# Reshaping an antibody interface against prefoldin subunit alpha

The starting design is an antibody Fv that lies across the helices of prefoldin subunit alpha from Parvarchaeum acidophilus, with CDR-H3 in the middle and CDR-H1 and the light chain on either side. All structures here are predictions, and each effect on binding is judged by scoring the modelled interface, not by measurement.

Target sequence: MEIDEEKLSNQLMEIEYIRRELENYVNALNSLQATQDNIARALDGLSGLKSNNDILIPYAQDIFIKGMIKEVDTALVGIGSGIFKSFSFKELKDKLEKDFSEVSENINSIASTIQSLQERGAKLEEEANKLYESYQSSLR

Starting design: VH: EVQLVQSGRGLVRPGGSLRLSCAASGFTFGLYSMSWVRQGPGMGLEWVSTISKSGDKTYYVDSVKGRFTISRDNSKDTLFLHMTSLRAEDTAVYYCAKNRSVFGIINTLDSWGQGTLVTVSS VL: DIVMTQSPSTLSASVGDRVTITCRASQSILFAVAWYQQKPGKAPKLLMYKASTLHTGVPSRFSGSGSGTEFTLTISSLQTDDFATYYCQKALGYPITFGPGTKVEIK

A model of the two together, with the target as the first chain:
């Protein structure tokens, strides 16, 4: 009885650990999917940028002024630590496509880990159910 | 924010049928098991049914076996309870609830819908 | 099936009182008890699980203890928001069963 109770309790605690890990990886997956969508929107938007298009420039909270895109050759791109680099639109497109591919690889890796944790948790659930039935019988 | 929004109330004659729905948002619906819990007028809480995250396992309180069917559509984040052969004693407020646990051995209901009144009377 | 019982069925108390509600399982359920609060016309809310773990957002005046067959929920200093019905629940396995409830009323 005491050994079966301890084993069941340990399995329930491991199931709780797997639950927390699954939630963490699912949250990470959702965040990466949002990042991938933003990259796809940026790639799509590059083809729509034209000289002399009207734009709204944020001036202050809830205040915009009208502006115009003067040139569509280069963009300033943050590269970390507050540093910006000038990219041609071709270089920017190439960078965004690479970033999209890298995020897609990370998404696939995390999805595989989620599947593995789900399989491991399901196996433990089955084992814990069997121990629970044995535990109930031993208390009679 | 986790939200469970249930279908409106139902009035049914004995022997009738009714389908309840529960729309989920604010969490990854397909990760969690889901339950229905009912409460008769002036009564305590009674568990009715639970469905696993994939829908491959279902569990029922003995009094509703063969009459009620729990189901889910993970593509639409929706939980259902199909009730048939309704009896007067099935009159209750029906709550949908999210299990906190991903797996079915521990069943703790950490989010609840607003409830749907089902009245079975002649 | 494992039967859950609660005592008392009704409790009259004043703001600031220490309140204790007891839940008993007919067989051991280890630490697998949850507690819910329900106000009239509202859905239940999870307060505690695993006997003593406070659910997110629940005030620290709520505490829980017990294992095996006997469990308690304690409100250290009752507030006006705490007048409600409290249910314990067997969380281990199926069927899921609830205690009959304890109504906490204004004295």
């Amino acid at each position: 009885m005491e050994i079966d109770e301890e084993k069941l309790s340990n399995q329930l605690m491991e199931i709780e650990y797997i639950r927390r890990e699954l939630e963490n990886y699912v949250n990470a997956l959702n965040s990466l999917q949002a990042t991938q969508d933003n990259i796809a929107r940026a790639l799509d938007g590059l083809s729509g940028l034209k000289s002399n298009n009207d734009i709204l420039i944020p001036y202050a909270q809830d205040i915009f002024i009208k502006g115009m895109i003067k040139e569509v050759d280069t963009a300033l791109v943050g590269i970390g630590s507050g540093i910006f680099k000038s990219f041609s639109f071709k270089e920017l497109k190439d960078k965004l496509e690479k970033d999209f591919s890298e995020v897609s690889e990370n998404i696939n890796s995390i999805a595989s880990t989620i599947q593995s944790l789900q399989e491991r948790g399901a196996k433990l659930e089955e084992e814990a159910n069997k121990l629970y039935e044995s535990y109930q019988s031993s208390l009679r | 924010e986790v939200q469970l929004v249930q279908s409106g109330r139902g009035l049914v004659r004995p022997g009738g049928s009714l389908r309840l729905s529960c729309a989920a948002s604010g969490f990854t619906f397909g990760l969690y098991s889901m339950s229905w819990v009912r409460q008769g007028p002036g009564m305590g809480l009674e568990w009715v049914s639970t469905i696993s995250k994939s829908g491959d396992k279902t569990y029922y309180v003995d009094s509703v076996k063969g009459r009620f069917t729990i189901s889910r559509d993970n593509s639409k984040d929706t939980l259902f309870l199909h009730m048939t052969s309704l009896r007067a004693e099935d009159t209750a407020v029906y709550y949908c609830a999210k299990n906190r646990s991903v797996f079915g051995i521990i069943n703790t209901l950490d989010s609840w819908g607003q409830g749907t009144l089902v009245t079975v009377s002649s | 099936d494992i039967v859950m019982t609660q005592s008392p069925s009704t409790l009259s108390a004043s703001v600031g009182d220490r309140v204790t509600i007891t839940c008993r399982a007919s067989q051991s359920i280890l630490f697998a008890v949850a507690w819910y609060q329900q106000k009239p016309g509202k859905a239940p809310k999870l307060l505690m699980y695993k006997a003593s773990t406070l659910h997110t957002g629940v005030p620290s005046r709520f505490s829980g203890s017990g294992s095996g067959t006997e469990f308690t929920l304690t409100i250290s200093s009752l507030q006006t928001d705490d007048f409600a019905t409290y249910y314990c629940q067997k969380a281990l396995g199926y069927p899921i069963t609830f205690g009959p409830g304890t109504k906490v009323e204004i004295k």

Numbering is sequential along each chain, and binder residues are marked heavy or light. Heavy F103 rests between two target helices, CDR-H1 meets target E23 and V26, and the light chain gathers around target L12. Each step modifies the incumbent, the best design so far.

## CDR-H3 and its flanking loops

Step 1 combines heavy R100Y with light L30V/L92P. Heavy R100 forms a salt bridge with target E16 but lies near the like-charged target R19. Light L30 touches target E5 and L8, and light L92 touches target L12 and Y132. The variant is far inferior by the score. It cannot be placed reliably, so its contacts are unknown, though proline may distort CDR-L3.

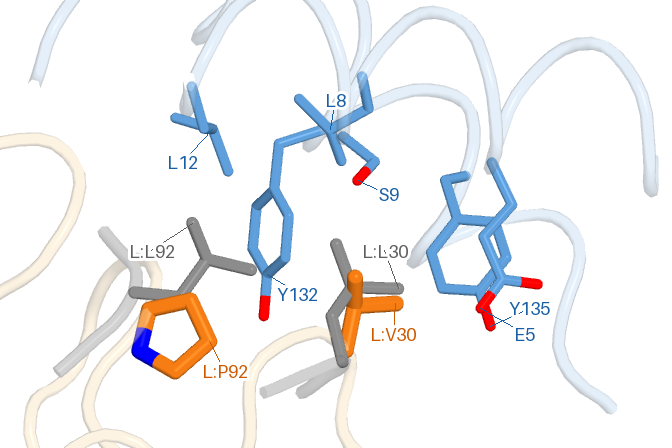
Light L30V/L92P near target L8, L12 and Y132, with old side chains gray, new ones orange and target residues blue. Dashes in these pictures mark polar contacts in a single prediction; a bond that most other predictions lack is treated as absent in the text.

Step 2 tries heavy R100H/S101A, replacing the partner of target E16 and a serine that grazes target R19. The pair underperforms in silico. Histidine leans on target R19, alanine remains marginal, and heavy F103 loses target L22. The salt bridge may have been given up without enough in return.

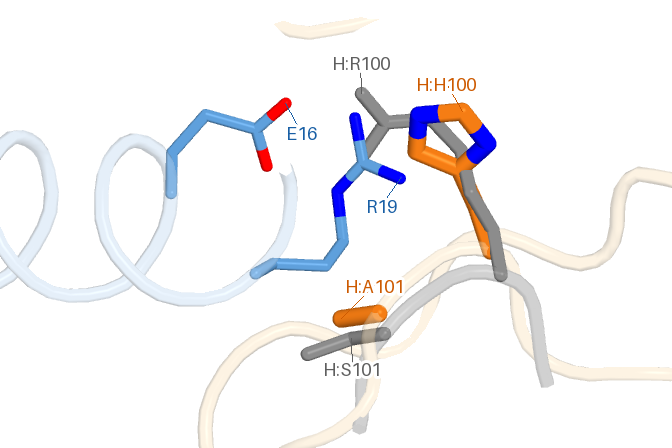
Heavy R100H/S101A beside target E16 and R19.

In step 3, heavy T28H/R100K/V102A alters residues that meet target V26, E16 and R19, respectively. The set is predicted to be damaging. Histidine keeps target V26 and hydrogen-bonds to target N27, but lysine and alanine only skim target R19. Keeping a positive charge does not preserve the salt bridge, and the thinner CDR-H3 contact probably outweighs the new bond.

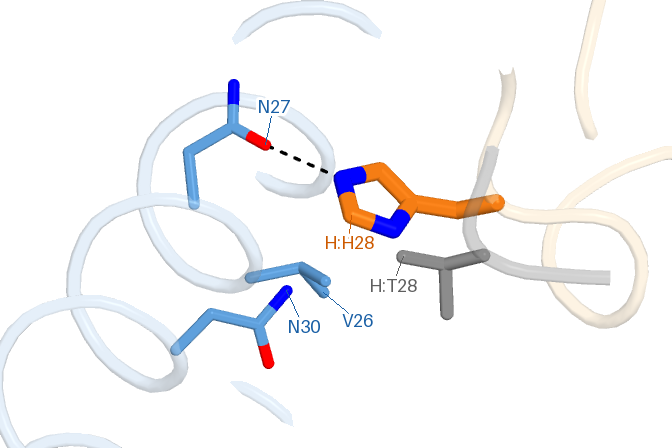
Heavy T28H beside target V26, N27 and N30.

Step 4 makes heavy R100Q/F103T and light L92F. Besides the contacts with target E16, L12 and Y132, this involves the heavy F103 ring, which sits among target I15, I18, L22, G121, A122 and E125. The design underperforms badly, with no dependable binding mode. Threonine is plausibly too small for that hollow, although any of the changes could contribute.

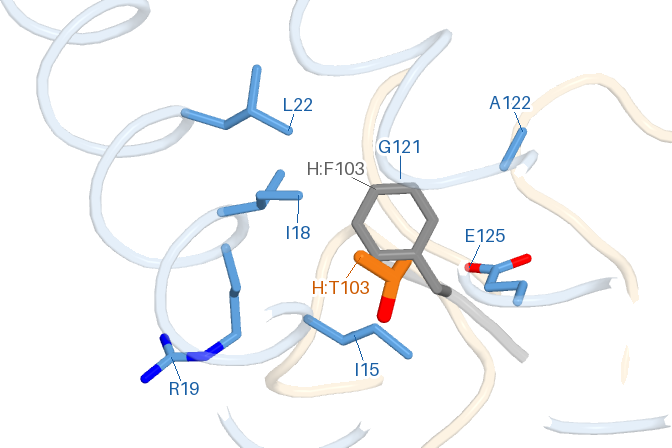
Heavy F103T among target I15, I18, L22, G121, A122 and E125.

Step 5, heavy Y32R/R100W, replaces a tyrosine hydrogen-bonded to target E23 and the arginine paired with target E16. By the score, the result is far inferior. The model settles on no clear placement, so contacts cannot explain the loss.

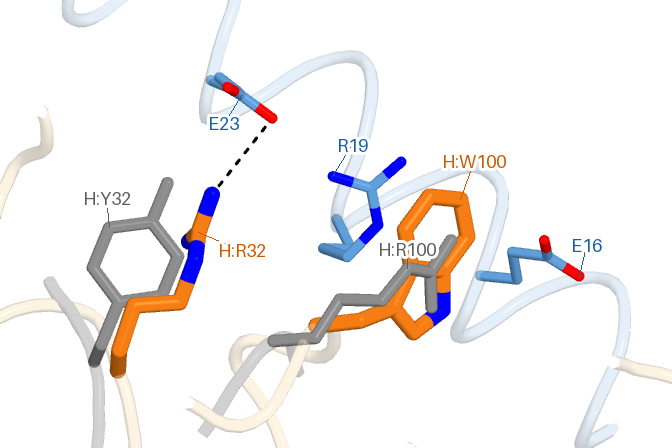
Heavy Y32R/R100W near target E16, R19 and E23.

Step 6 introduces heavy K53Y/I105L. The lysine touches target Q118, and the isoleucine touches target L12, A128 and N129. This variant is inferior to the incumbent, still the starting design. Tyrosine keeps target Q118, while leucine trades target L12 for contact and a backbone hydrogen bond with target E125. Heavy V102 also gains target L22, so the contacts offer no clear reason for the decline.

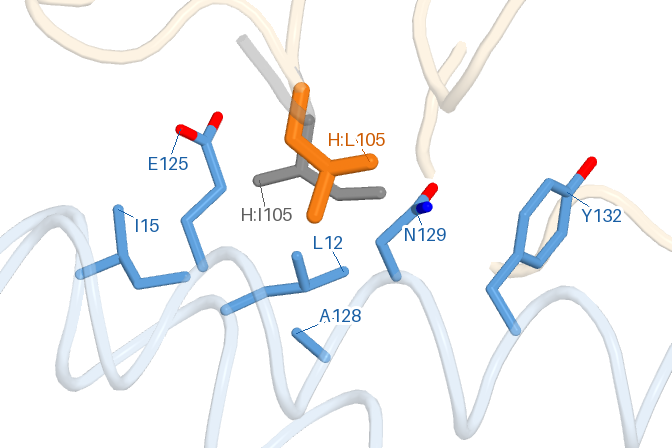
Heavy I105L among target L12, E125, A128 and N129.

## The central hollow and the light-chain patch

Step 7 pairs heavy V102E with light L30I. The valine lies against target R19, and the leucine against target E5 and L8. The pair outperforms the incumbent in silico, and both changes are carried forward.

Glutamate only brushes target L22, Q118 and E125, isoleucine meets target L8 and S9, and light K50 reaches target E16. Meanwhile, CDR-H1 loses its packing against target V26 and its hydrogen bond to target E23. The Fv may have settled differently, but neither change can be credited alone.

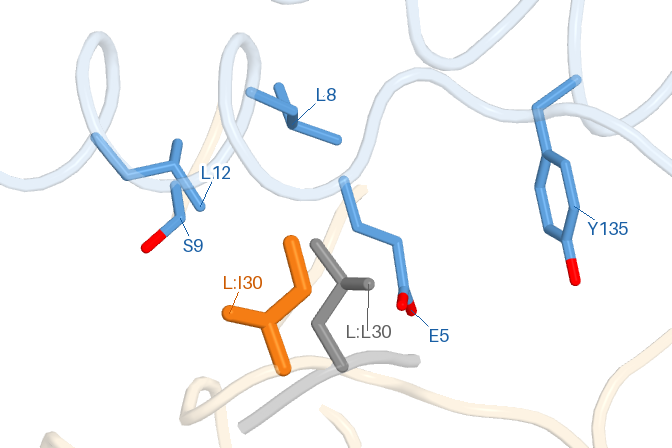
Light L30I near target E5, L8, S9 and L12.

Step 8 joins heavy L31I to light S28I/L92R. Heavy L31 now grazes target Q118, light S28 hydrogen-bonds to target E5, and light L92 covers target L12 and Y132. The combination is predicted to be severely damaging. No trustworthy complex emerges, perhaps because a hydrogen-bonding group disappears and a charge enters a hydrophobic patch.

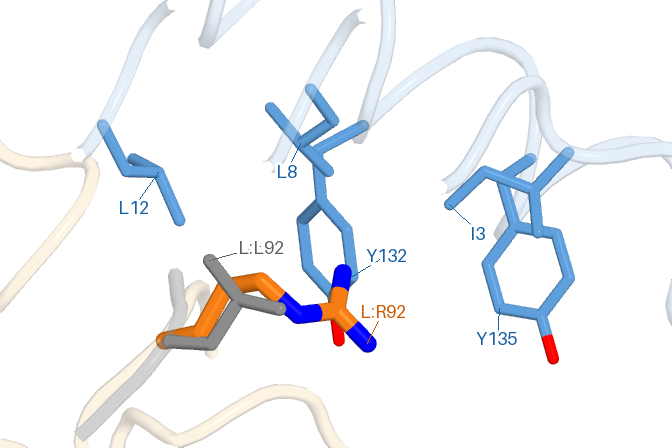
Light L92R, laid onto the incumbent's pose, near target L8, L12 and Y132.

Step 9 tests heavy F103L with light Y94L. The phenylalanine occupies the central hollow, and the tyrosine makes a backbone hydrogen bond with target Q136. The variant falls far below the incumbent by the score, and its placement is uncertain. Together with step 4, this suggests that the hollow prefers a large flat ring, though neither step isolates that position.

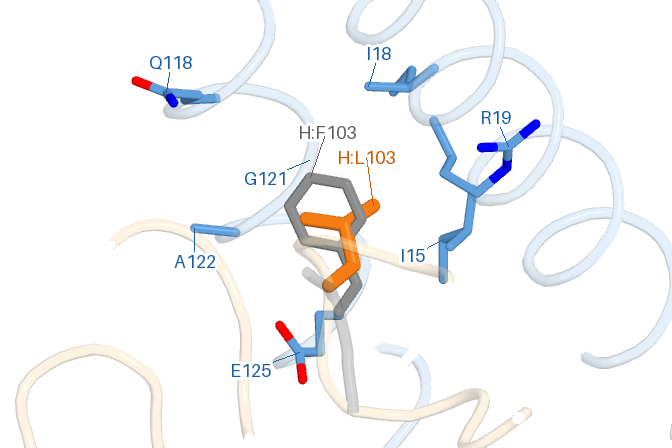
Heavy F103L among target I15, I18, G121, A122 and E125.

Step 10 combines heavy R100S with light A32E. The arginine still pairs with target E16 while pressing against target R19, and the alanine has no consistent contact. These changes are predicted to be advantageous, and both enter the incumbent.

Serine scarcely reaches target R19, and glutamate lies against target L12. Heavy L31 regains target V26, heavy I105 and I106 add target E125 and I15 respectively, and light K50 loses target E16. The salt bridge is therefore dispensable here. A small residue may relieve repulsion and crowding near target R19, but earlier designs lacking the arginine fared worse, and light A32E could be responsible instead.

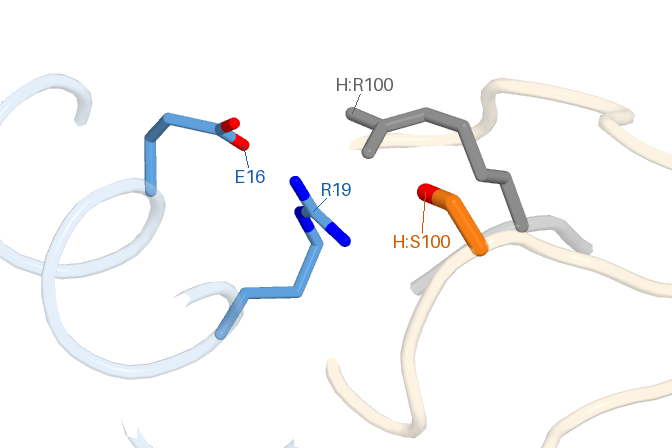
Heavy R100S beside target E16 and R19.

## CDR-H1 and CDR-L3

Step 11 makes heavy T28M and light L92I. The threonine lightly touches target V26 and N30, while the leucine contacts target L12 and Y132, with a backbone hydrogen bond to the latter. The pair is predicted to be tolerated, scoring about level, and the incumbent stays. Methionine sits more fully against target V26 and N30, and isoleucine keeps the packing without the bond. Gains elsewhere, including heavy E102 against target Q118, may offset that loss and the withdrawal of heavy I105 from target L12.

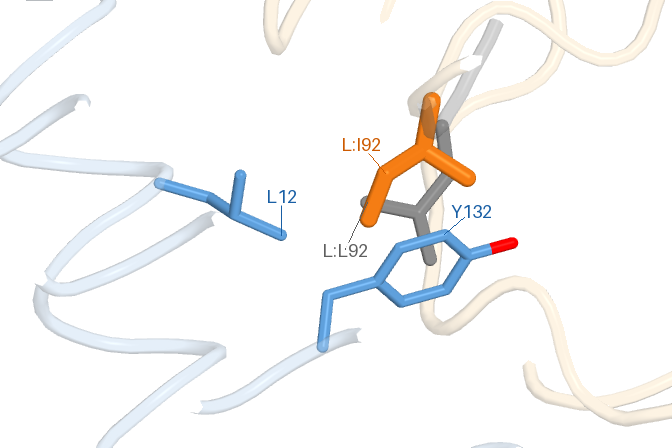
Light L92I beside target L12 and Y132.

Step 12 applies heavy T28M/L31Y with light L92I, repeating the previous pair and also replacing a leucine that rests on target V26. This design is superior by the score, and all three changes are kept.

Tyrosine spans target V26 and I114, methionine lies along target V26, L29 and N30, and light I92 holds target L12 and Y132. Light Q27 gains a hydrogen bond to the backbone of target Q136, while light S28 loses its bond to target E5. Only heavy L31Y distinguishes this design from step 11, so it earns the credit in this background, probably because its longer side chain bridges both helices.

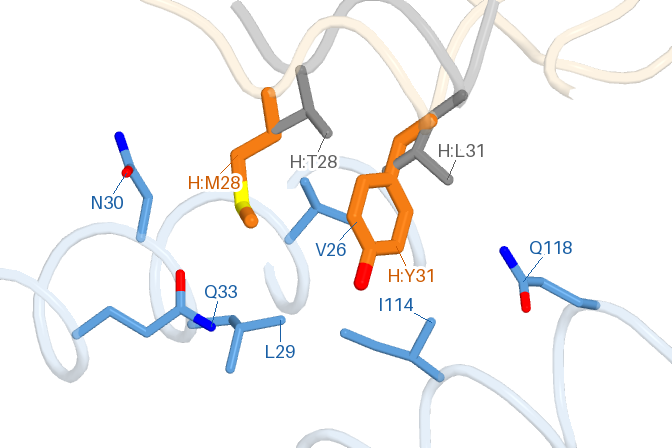
Heavy T28M/L31Y near target V26, L29, N30 and I114.

## CDR-L1 and the rim around CDR-H3

Step 13 couples heavy N99H with the reversion light I30L. The asparagine makes no lasting contact, whereas the isoleucine touches target L8, S9, L12 and Y135. The variant performs about equally in silico and is not adopted. Histidine stays off the target, leucine meets target E5, L8 and Y135, and light Y49 hydrogen-bonds to target R19. Either aliphatic isomer seems acceptable at light position 30.

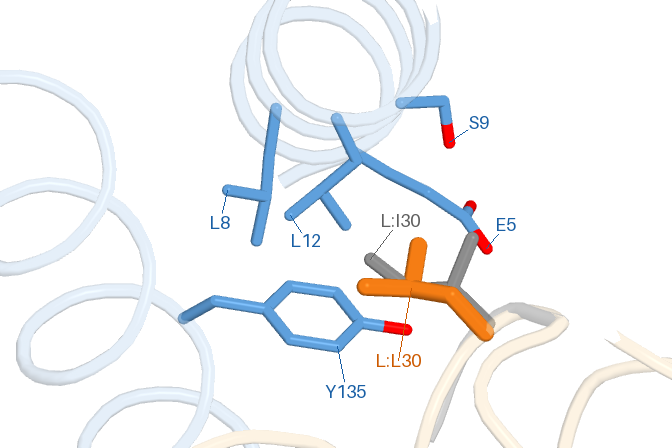
Light I30L near target E5, L8, S9, L12 and Y135.

Step 14 brings heavy Y32W/S101N together with light I30W. The tyrosine skims target E23 and V26, the serine contacts target R19, and the isoleucine occupies the patch around target L8. The set underperforms the incumbent. Both tryptophans make more contact, the light-chain one hydrogen-bonding to the backbone of target E5, and asparagine keeps target R19. However, light Q27 and S28 lose hydrogen bonds to target Q136 and Y135, suggesting that added bulk displaces useful neighbours.

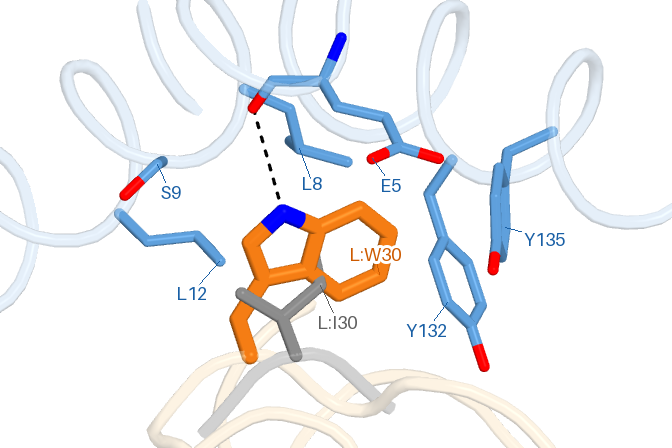
Light I30W among target E5, L8, L12, Y132 and Y135.

Step 15 makes heavy Y31W/I105A and light K50S. The tyrosine bridges target V26 and I114, the isoleucine covers target E125, A128 and N129, and the lysine touches target E16. The changes are predicted to be highly damaging. Tryptophan keeps the bridge, but heavy M28 loses target V26, L29 and N30. Alanine retains only target E125, and serine hardly reaches target E16. Lost packing at several sites probably adds up.

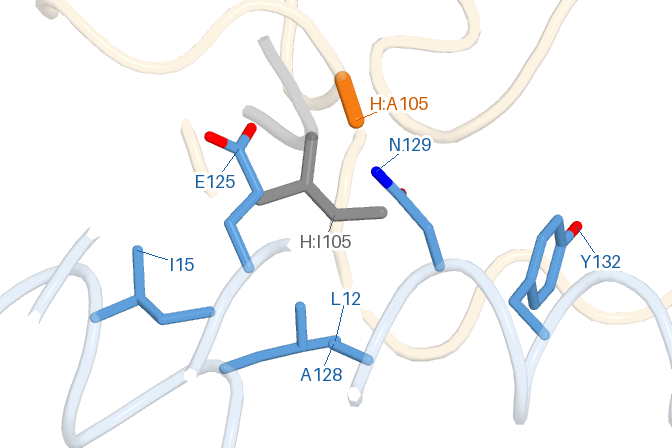
Heavy I105A near target E125, A128 and N129.

## The interface as a whole

The best design comes from step 12 and carries heavy T28M/L31Y/R100S/V102E and light L30I/A32E/L92I. It is far superior to the start by the score, and its interface is predicted with confidence.

Final design: VH: EVQLVQSGRGLVRPGGSLRLSCAASGFMFGYYSMSWVRQGPGMGLEWVSTISKSGDKTYYVDSVKGRFTISRDNSKDTLFLHMTSLRAEDTAVYYCAKNSSEFGIINTLDSWGQGTLVTVSS VL: DIVMTQSPSTLSASVGDRVTITCRASQSIIFEVAWYQQKPGKAPKLLMYKASTLHTGVPSRFSGSGSGTEFTLTISSLQTDDFATYYCQKAIGYPITFGPGTKVEIK

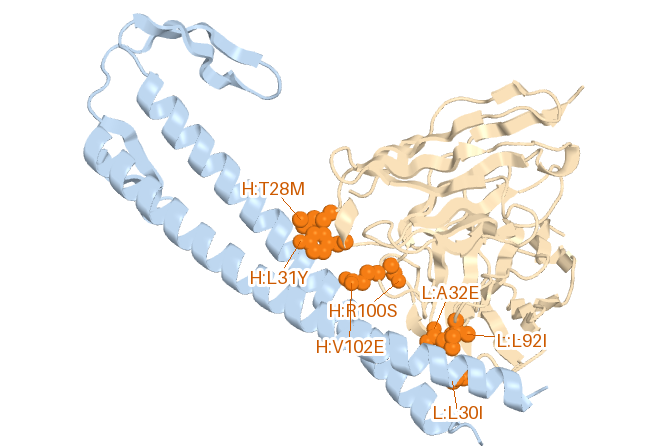
The final complex, with the target pale blue, the binder pale orange and side chains that differ from the start as orange spheres.

The predictions favor a hydrophobic centre, with aromatic heavy F103 between the target helices, heavy I105 against target A128 and N129, and heavy I106 against target L12 and I15. Beside these sit the small heavy S100 near target R19 and heavy E102, hydrogen-bonded to target Q118, though each arrived with a light-chain change.

On one flank, the models prefer heavy Y31 bridging target V26 and I114, the best isolated gain, with heavy M28 alongside. On the other, they favor medium aliphatic residues at light positions 30 and 92 around target L12, next to light F31, with polar light Q27 and S28 bonding to target Q136 and Y135.

Judging from combined changes, the things to avoid are shrinking heavy F103 or I105, placing proline, arginine or phenylalanine at light position 92, and adding tryptophans whose contacts may come at their neighbours' expense.